User: The target is a carrier domain-containing protein from Actinomycetes: MTAESTAPAITAESVRNELLGFLTERIKTTVAPDQDLFSSGLVSSMFAMQLVVHLEEAYDIAIVGSDLKLDSFRTVETMTSLVLRLKDDGGDA

The starting antibody Fv, with heavy (HC) and light (LC) chains each numbered sequentially, is: VH: QLQLQESGPGLVKPSETLTLTCTVSGGSISSGNYIWVWIRQPPGKGLEWIGHILPNGRTYYNPSLKSRVTVSVDTSKNQFSLKLNSVAATDTALYYCARIVYTFERRSIDIWGQGTLVTVSS VL: QSALTQPASVSGSPGQSITISCTGTSSDSRRLDFISWYQQHPGKAPELMIYKVSNRPSGVSDRFSGSKSGNTASLTISGLQAEDEADYYCSSLWSSKALVFGGGTKLTVL

Predicted complex (target, then binder):
Amino acid sequence: MTAESTAPAITAESVRNELLGFLTERIKTTVAPDQDLFSSGLVSSMFAMQLVVHLEEAYDIAIVGSDLKLDSFRTVETMTSLVLRLKDDGGDA
Amino acid sequence: QLQLQESGPGLVKPSETLTLTCTVSGGSISSGNYIWVWIRQPPGKGLEWIGHILPNGRTYYNPSLKSRVTVSVDTSKNQFSLKLNSVAATDTALYYCARIVYTFERRSIDIWGQGTLVTVSS
Amino acid sequence: QSALTQPASVSGSPGQSITISCTGTSSDSRRLDFISWYQQHPGKAPELMIYKVSNRPSGVSDRFSGSKSGNTASLTISGLQAEDEADYYCSSLWSSKALVFGGGTKLTVL
Repeated sequence: MTAESTAPAITAESVRNELLGFLTERIKTTVAPDQDLFSSGLVSSMFAMQLVVHLEEAYDIAIVGSDLKLDSFRTVETMTSLVLRLKDDGGDA
Repeated sequence: QLQLQESGPGLVKPSETLTLTCTVSGGSISSGNYIWVWIRQPPGKGLEWIGHILPNGRTYYNPSLKSRVTVSVDTSKNQFSLKLNSVAATDTALYYCARIVYTFERRSIDIWGQGTLVTVSS
Repeated sequence: QSALTQPASVSGSPGQSITISCTGTSSDSRRLDFISWYQQHPGKAPELMIYKVSNRPSGVSDRFSGSKSGNTASLTISGLQAEDEADYYCSSLWSSKALVFGGGTKLTVL
């Protein structure tokens, strides 16, 4: 494969690790990838909108329409799946 | 009740820099999930988005203006500002500041300033 | 050149219903899920009439309604009154990155 770009590959693992790091720094506790961030009280709806902005910037995607809902940000696993799907759909809006 | 008020020069010479300030009263510019936006309206024409600033400080601009425009926030003064470089007659417009509610349920302007007319003339 | 297309003008008689359209230039209709509508009387700032396609903020008459089908959003004004004569703009915040306005529609009440 010809390397046209040196940008890091976007994989489930890389997205998951980036999100776990982002959350650990801000809420000061380790979370599991399948942990419900809202029912646990670790993440508020206001903080979830900051996750929206973060993901849009970090992965150059647009989170719009039916994807812009609280359930999309419930766990690190669901956010990882969302990012990967939107990168596959062409994240430049 | 939160209110927005634009201030700045009403007359600016061509090639100079236009600077406008929006003062937020009745609430804090740094609270909540709000986007602070500049919009203009040339006489007899439609509304045109200039640029805006997000709660995290990230800015986005209309591509047609991006090379000339800067939006900034001064939280200590509860203000946000517009700087437009190298103005021309086509920059003559009524300039509005506004607030966008940015939540899972809304992405709309809920509060507009009164607008300030800026004329670009020799 | 707006990414949201509105007719330049519409007209109606008092008591009639009229509809103002707002059509996106993109095939992704999800971008219209957060369409808002603004009314602007001469010399006044715009005022929010509808947000998120069909929601009315407090104080807005139930004569104003919004809908969306495919890549077209619509504002409907029933029981048209002289005071409804104004300019109407649709708008969408695609994402956090861009705010788009339609070109505006002048409503004349005959």

Expert: All structures and effects here come from computed models of the interface and comparisons between them, not from measurements.

User: What does LC D to Y at position 33 do, together with S to G at 95?

Expert: Predicted affinity is about the same, so the parent stays. LC Y33 keeps contact with target G65 and reaches S66, while LC position 95 remains peripheral. New hydrogen bonds elsewhere may offset the loss of salt bridges to target E57 and D67.

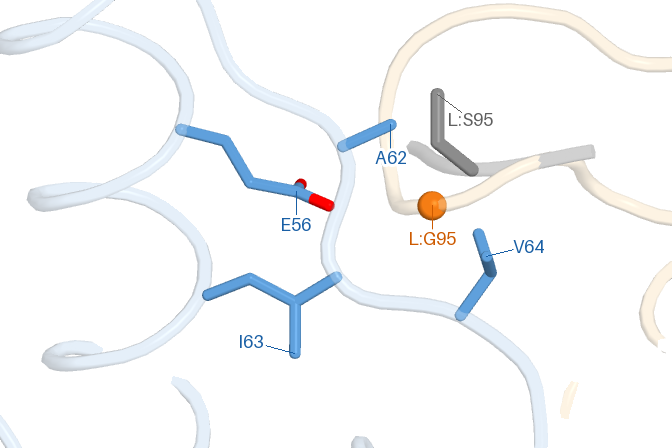
LC S to G at 95 near target E56, A62, I63 and V64, with the old side chain gray, the new orange and the target blue. Throughout, dashed lines are the polar contacts of just the one model drawn; a bond that most other predictions lack is treated as absent in the text.

User: What about HC N to Y at 33 and F to I at 104, with LC F to L at 34 and K to M at 97?

Expert: This mutant is predicted to bind worse. In the parent, HC F104 nestles among target A48, M49, V52, L68, K69, L70 and F73. Isoleucine may fill that largely hydrophobic patch less well, but the mutant's placement is too uncertain to tell.

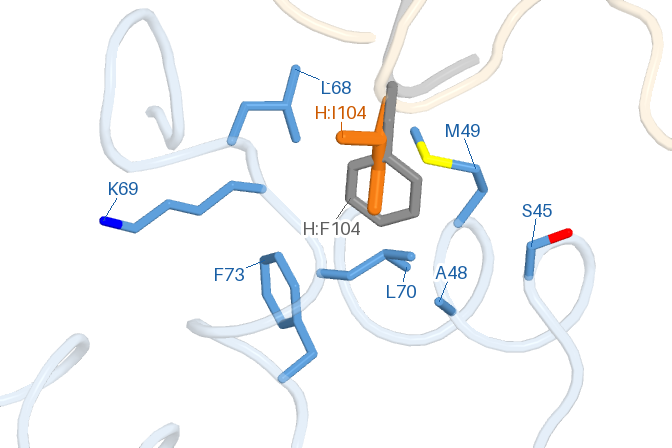
HC F to I at 104, with target M49, L68, L70 and F73.

User: And LC D to L at 33, F to Y at 34 and K to G at 97?

Expert: Predicted affinity is far lower. The original residues meet target G65, L68 and D60, respectively. Glycine cannot keep the D60 salt bridge, though without a reliable model of the complex the cause stays open.

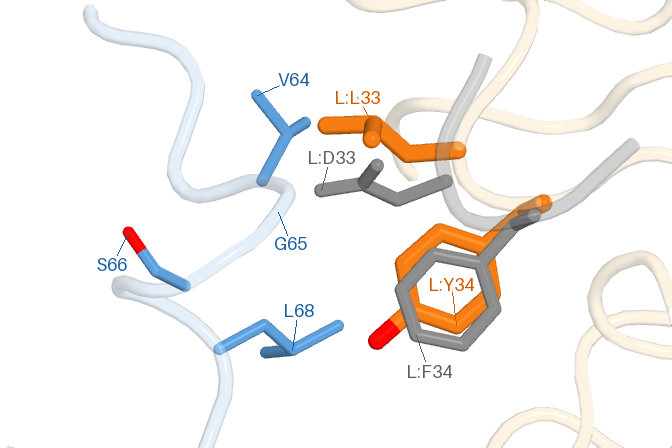
LC D to L at 33 and F to Y at 34, beside target G65 and L68.

User: Suppose HC G to A at 32 joins LC R to H at 30, D to N at 33 and F to Y at 34?

Expert: The mutant is predicted to bind far more weakly, and its position on the target is unclear. HC G32 only grazes target M46 in the parent, whereas LC R30 pairs with target D67. The first mutant loses that salt bridge without penalty, so its loss alone is an unlikely explanation.

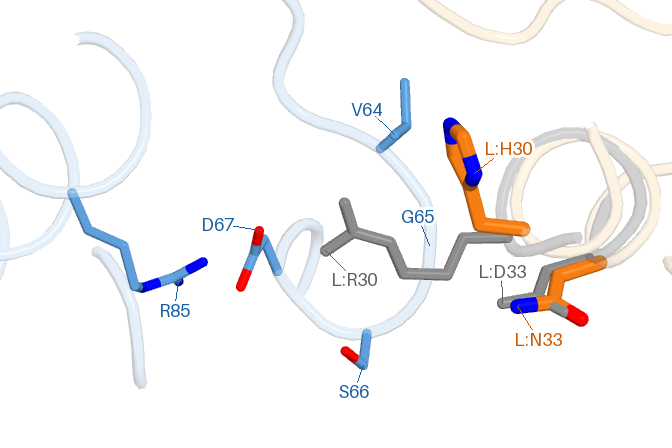
LC R to H at 30 and D to N at 33, near target G65, D67 and R85.

User: How do HC N to Y at 56 and F to D at 104 fare, with LC D to S at 33 and K to G at 97?

Expert: They give a much lower predicted affinity. No dependable arrangement emerges, but burying a charge at HC 104 is plausibly costly, and the lysine that pairs with target D60 is gone too.

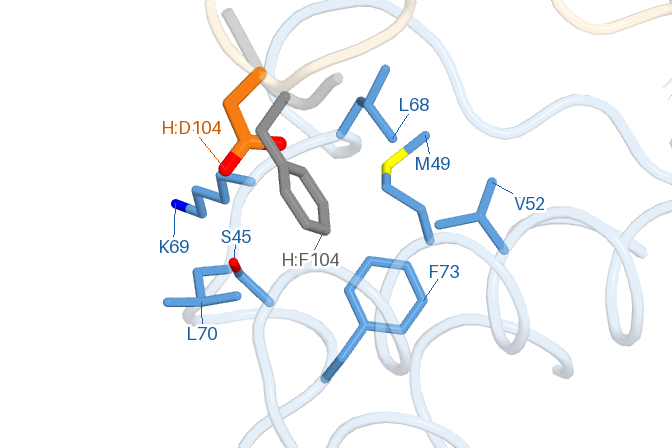
HC F to D at 104, overlaid on the parent's pose among target M49, L68 and F73.

User: What follows from HC N to H at 56, with LC D to L at 33 and W to L at 94?

Expert: This mutant is predicted to bind far worse and cannot be placed reliably. In the parent, HC N56 skims target V53 and E57, LC W94 skims V64, and LC D33 rests on G65. Such modest contacts do not explain the drop.

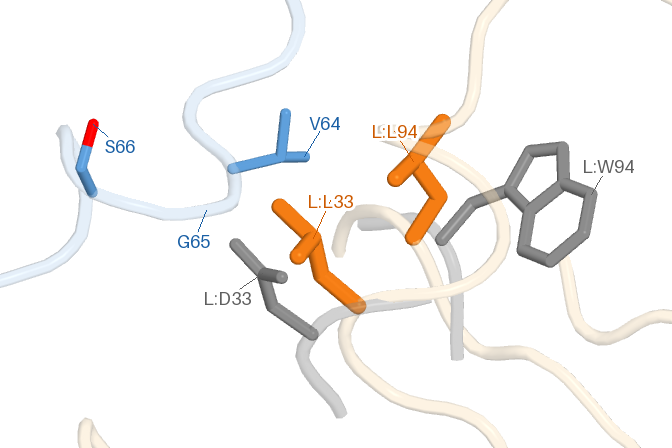
LC W to L at 94 and D to L at 33, by target V64, G65 and S66.

User: And HC N to L at 33 with R to T at 58?

Expert: Predicted affinity is lower. HC L33 keeps contact with target M46 and adds M49, while HC T58 replaces the salt bridge to target E57 with a hydrogen bond. Either change could be responsible, and extra hydrophobic contact evidently guarantees no gain.

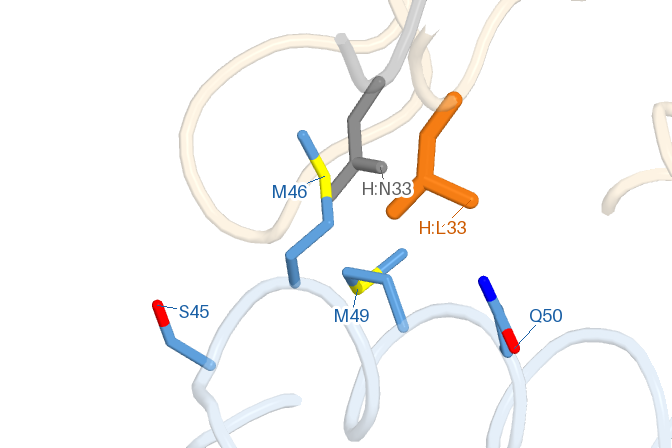
HC N to L at 33, alongside target M46 and M49.

User: How about HC F to N at 104, with LC R to Y at 30 and F to K at 34?

Expert: It is predicted to bind far more weakly, with no trustworthy placement. Both phenylalanines lean on target L68 in the parent, and polar replacements probably suit that hydrophobic surface poorly. LC Y30 also lacks the charge to pair with target D67.

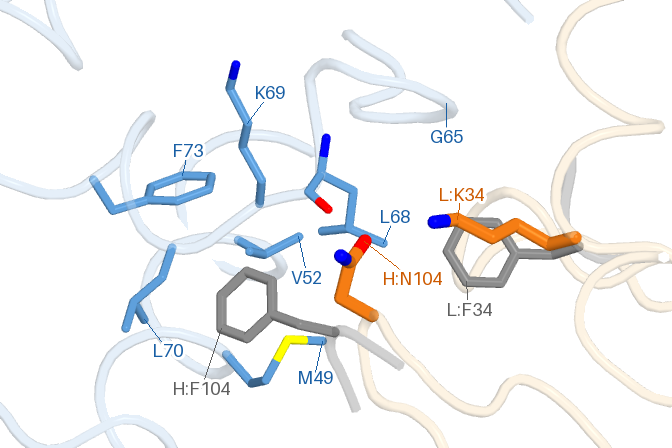
HC F to N at 104 and LC F to K at 34, overlaid on the parent's pose near target M49, L68 and F73.

User: What about HC R to Y at 58 with LC R to N at 30?

Expert: Predicted affinity is essentially unchanged, leaving the starting design as parent. HC Y58 still lies against target E57, and LC N30 touches G65. Both arginines' salt bridges go, perhaps balanced by a new hydrogen bond from HC Y60 to E57 and the removal of a positive charge near target R85.

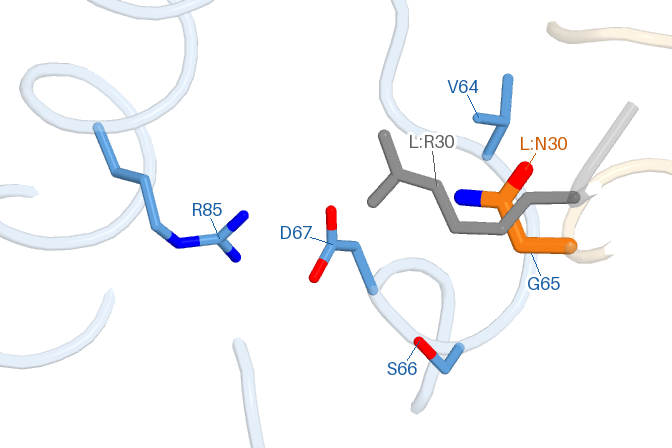
LC R to N at 30, near target G65, D67 and R85.

User: What happens with LC D to E at 33, W to Y at 94, S to N at 95 and K to L at 97?

Expert: This mutant is predicted to bind more tightly and becomes the parent. The longer LC E33 hydrogen-bonds to the target backbone at G65. Two formerly glancing positions settle in: LC Y94 against target A62 and V64, and LC N95 against E56 and A62, with a hydrogen bond to the I61 backbone. LC L97 trades the salt bridge for packing along target E56, E57 and D60. HC Y60 and Y102 gain hydrogen bonds to target E57 and E56, though some HC packing is lost. The closer LC fit probably helps, but no single change can take the credit.

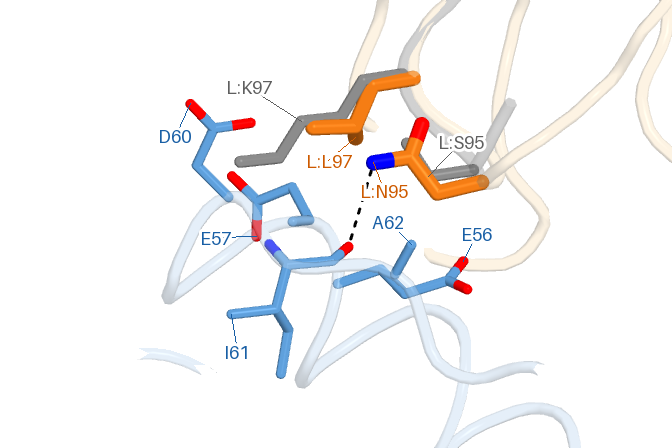
LC K to L at 97 and S to N at 95, with the old binder overlaid on the new pose, near target E56, D60 and I61.

User: From there, what about HC R to N at 58 with LC I to V at 35?

Expert: Predicted affinity is higher, and both changes carry forward. HC N58 swaps the salt bridge to target E57 for a hydrogen bond, and HC N56 adds another, while HC L54 leaves target V53. The compact amide may let neighboring donors gather around the glutamate. LC 35 has no lasting target contact before or after, but could contribute indirectly.

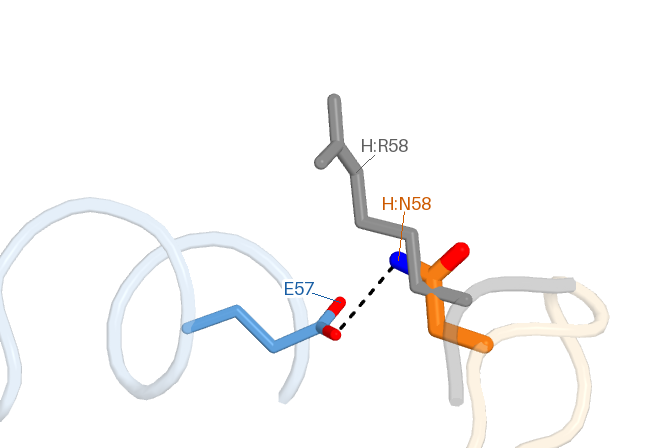
HC R to N at 58, beside target E57.

User: And HC L to R at 54 and R to I at 107, with LC E to I at 33 and S to K at 96?

Expert: The mutant is predicted to bind far worse, and its arrangement is uncertain. In the parent, HC R107 pairs with target E56 and bonds to the I63 backbone, while LC E33 bonds to the G65 backbone. Isoleucine side chains can do none of this. Long, charged replacements may also disrupt HC L54's packing against target E57 and LC S96's hydrogen bonds to E56.

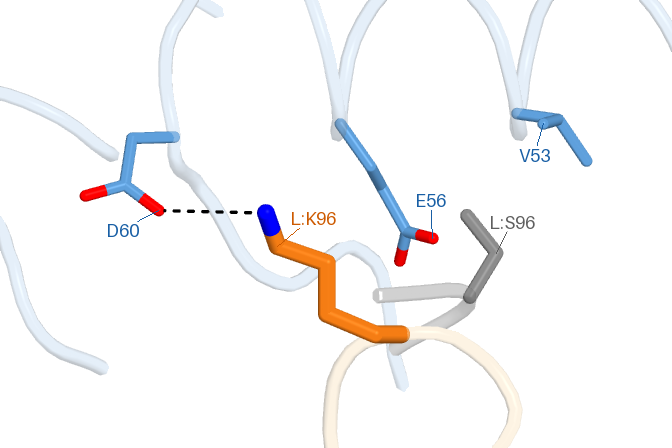
LC S to K at 96, near target V53, E56 and D60.

User: What does F to M do at both HC 104 and LC 34?

Expert: Predicted affinity is lower. LC M34 keeps the contacts with target V64 and L68. HC M104 holds target M49, L68, K69 and F73 but loses A48 and L70, suggesting that a flexible chain fills this patch less well than a ring, though either change may contribute.

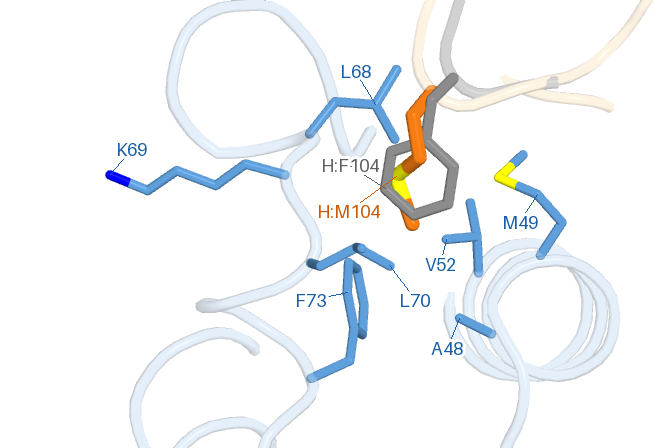
HC F to M at 104, among target A48, M49, L70 and F73.

User: And HC N to S at 33 with LC L to D at 97?

Expert: This one is predicted to bind more weakly. HC N33 rests on target M46 and bonds to its backbone, whereas serine only brushes M46 and M49. LC D97 gives up packing against target E57 and brings a negative charge near D60, which probably repels it.

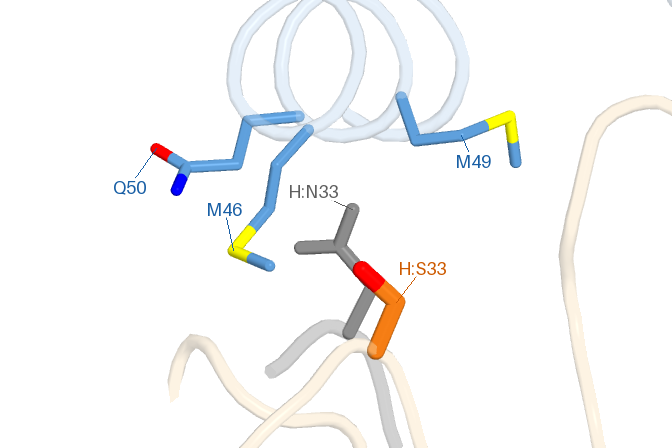
HC N to S at 33, near target M46, M49 and Q50.

User: What about HC F to Q at 104, with LC E to W at 33, F to L at 34 and Y to F at 94?

Expert: Predicted affinity is far lower, with no reliable model of the complex. Glutamine probably suits the hydrophobic patch poorly, and LC W33 may lose the bond to target G65. The other changes alter side chains that lie against target A62, V64 and L68.

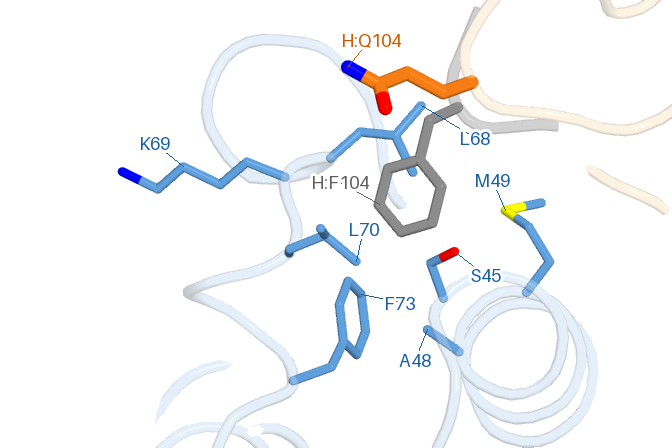
HC F to Q at 104, overlaid on the parent's pose among target M49, L68 and F73.

User: And LC R to Y at 31, L to I at 93 and L to V at 99?

Expert: This mutant is predicted to bind better and becomes the parent. None of these positions steadily touches the target, before or after, so direct contacts do not explain it. LC R30 now forms a salt bridge with target D67, perhaps through a shift in the loops.

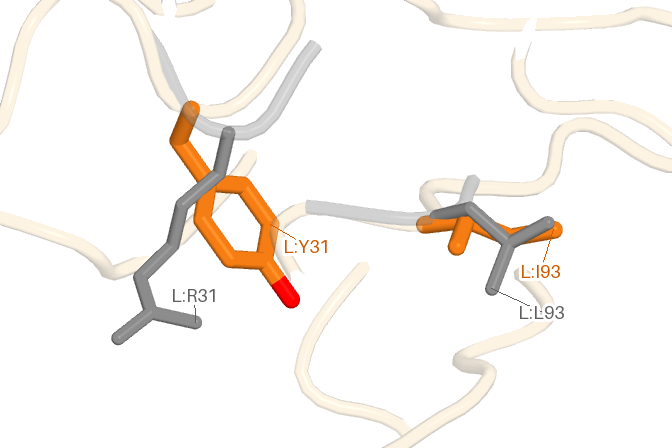
LC R to Y at 31 and L to I at 93, with no target residue close enough to show.

User: Which design is best overall, and what does this target want?

Expert: That last mutant is best, predicted to bind far more tightly than the start: VH: QLQLQESGPGLVKPSETLTLTCTVSGGSISSGNYIWVWIRQPPGKGLEWIGHILPNGNTYYNPSLKSRVTVSVDTSKNQFSLKLNSVAATDTALYYCARIVYTFERRSIDIWGQGTLVTVSS VL: QSALTQPASVSGSPGQSITISCTGTSSDSRYLEFVSWYQQHPGKAPELMIYKVSNRPSGVSDRFSGSKSGNTASLTISGLQAEDEADYYCSSIYNSLAVVFGGGTKLTVL

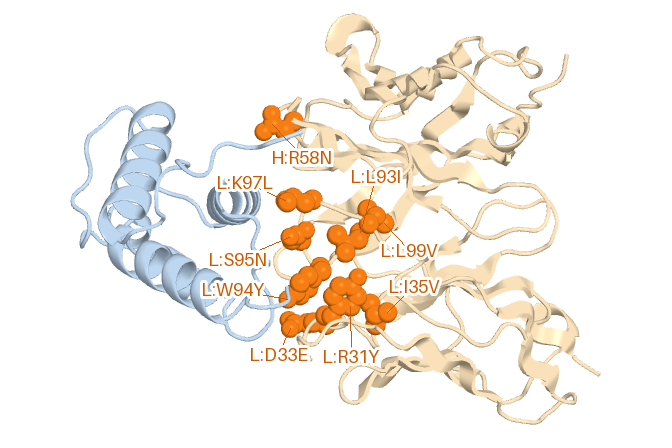
The final complex, with the target pale blue, the binder pale orange and side chains that differ from the start as orange spheres.

The predictions favor an aromatic ring at HC 104 for the patch around target M49, L68, L70 and F73, with LC F34 and Y94 covering nearby hydrophobic surface. They favor hydrogen-bond donors around the target's glutamates: HC N56, N58 and Y60 for E57, and HC Y102, the positively charged HC R107 and the small LC S96 for E56. Polar side chains at LC 95, HC 107 and LC 33 hold the target backbone at I61, I63 and G65. Leucines at HC 54 and LC 97 pack against target E57, and LC R30 pairs with D67.

The predictions argue against replacing HC F104, HC N33 or LC F34, placing a negative charge near target D60, or stripping donors from target E56. These lessons are inferences, since every mutant combines several changes.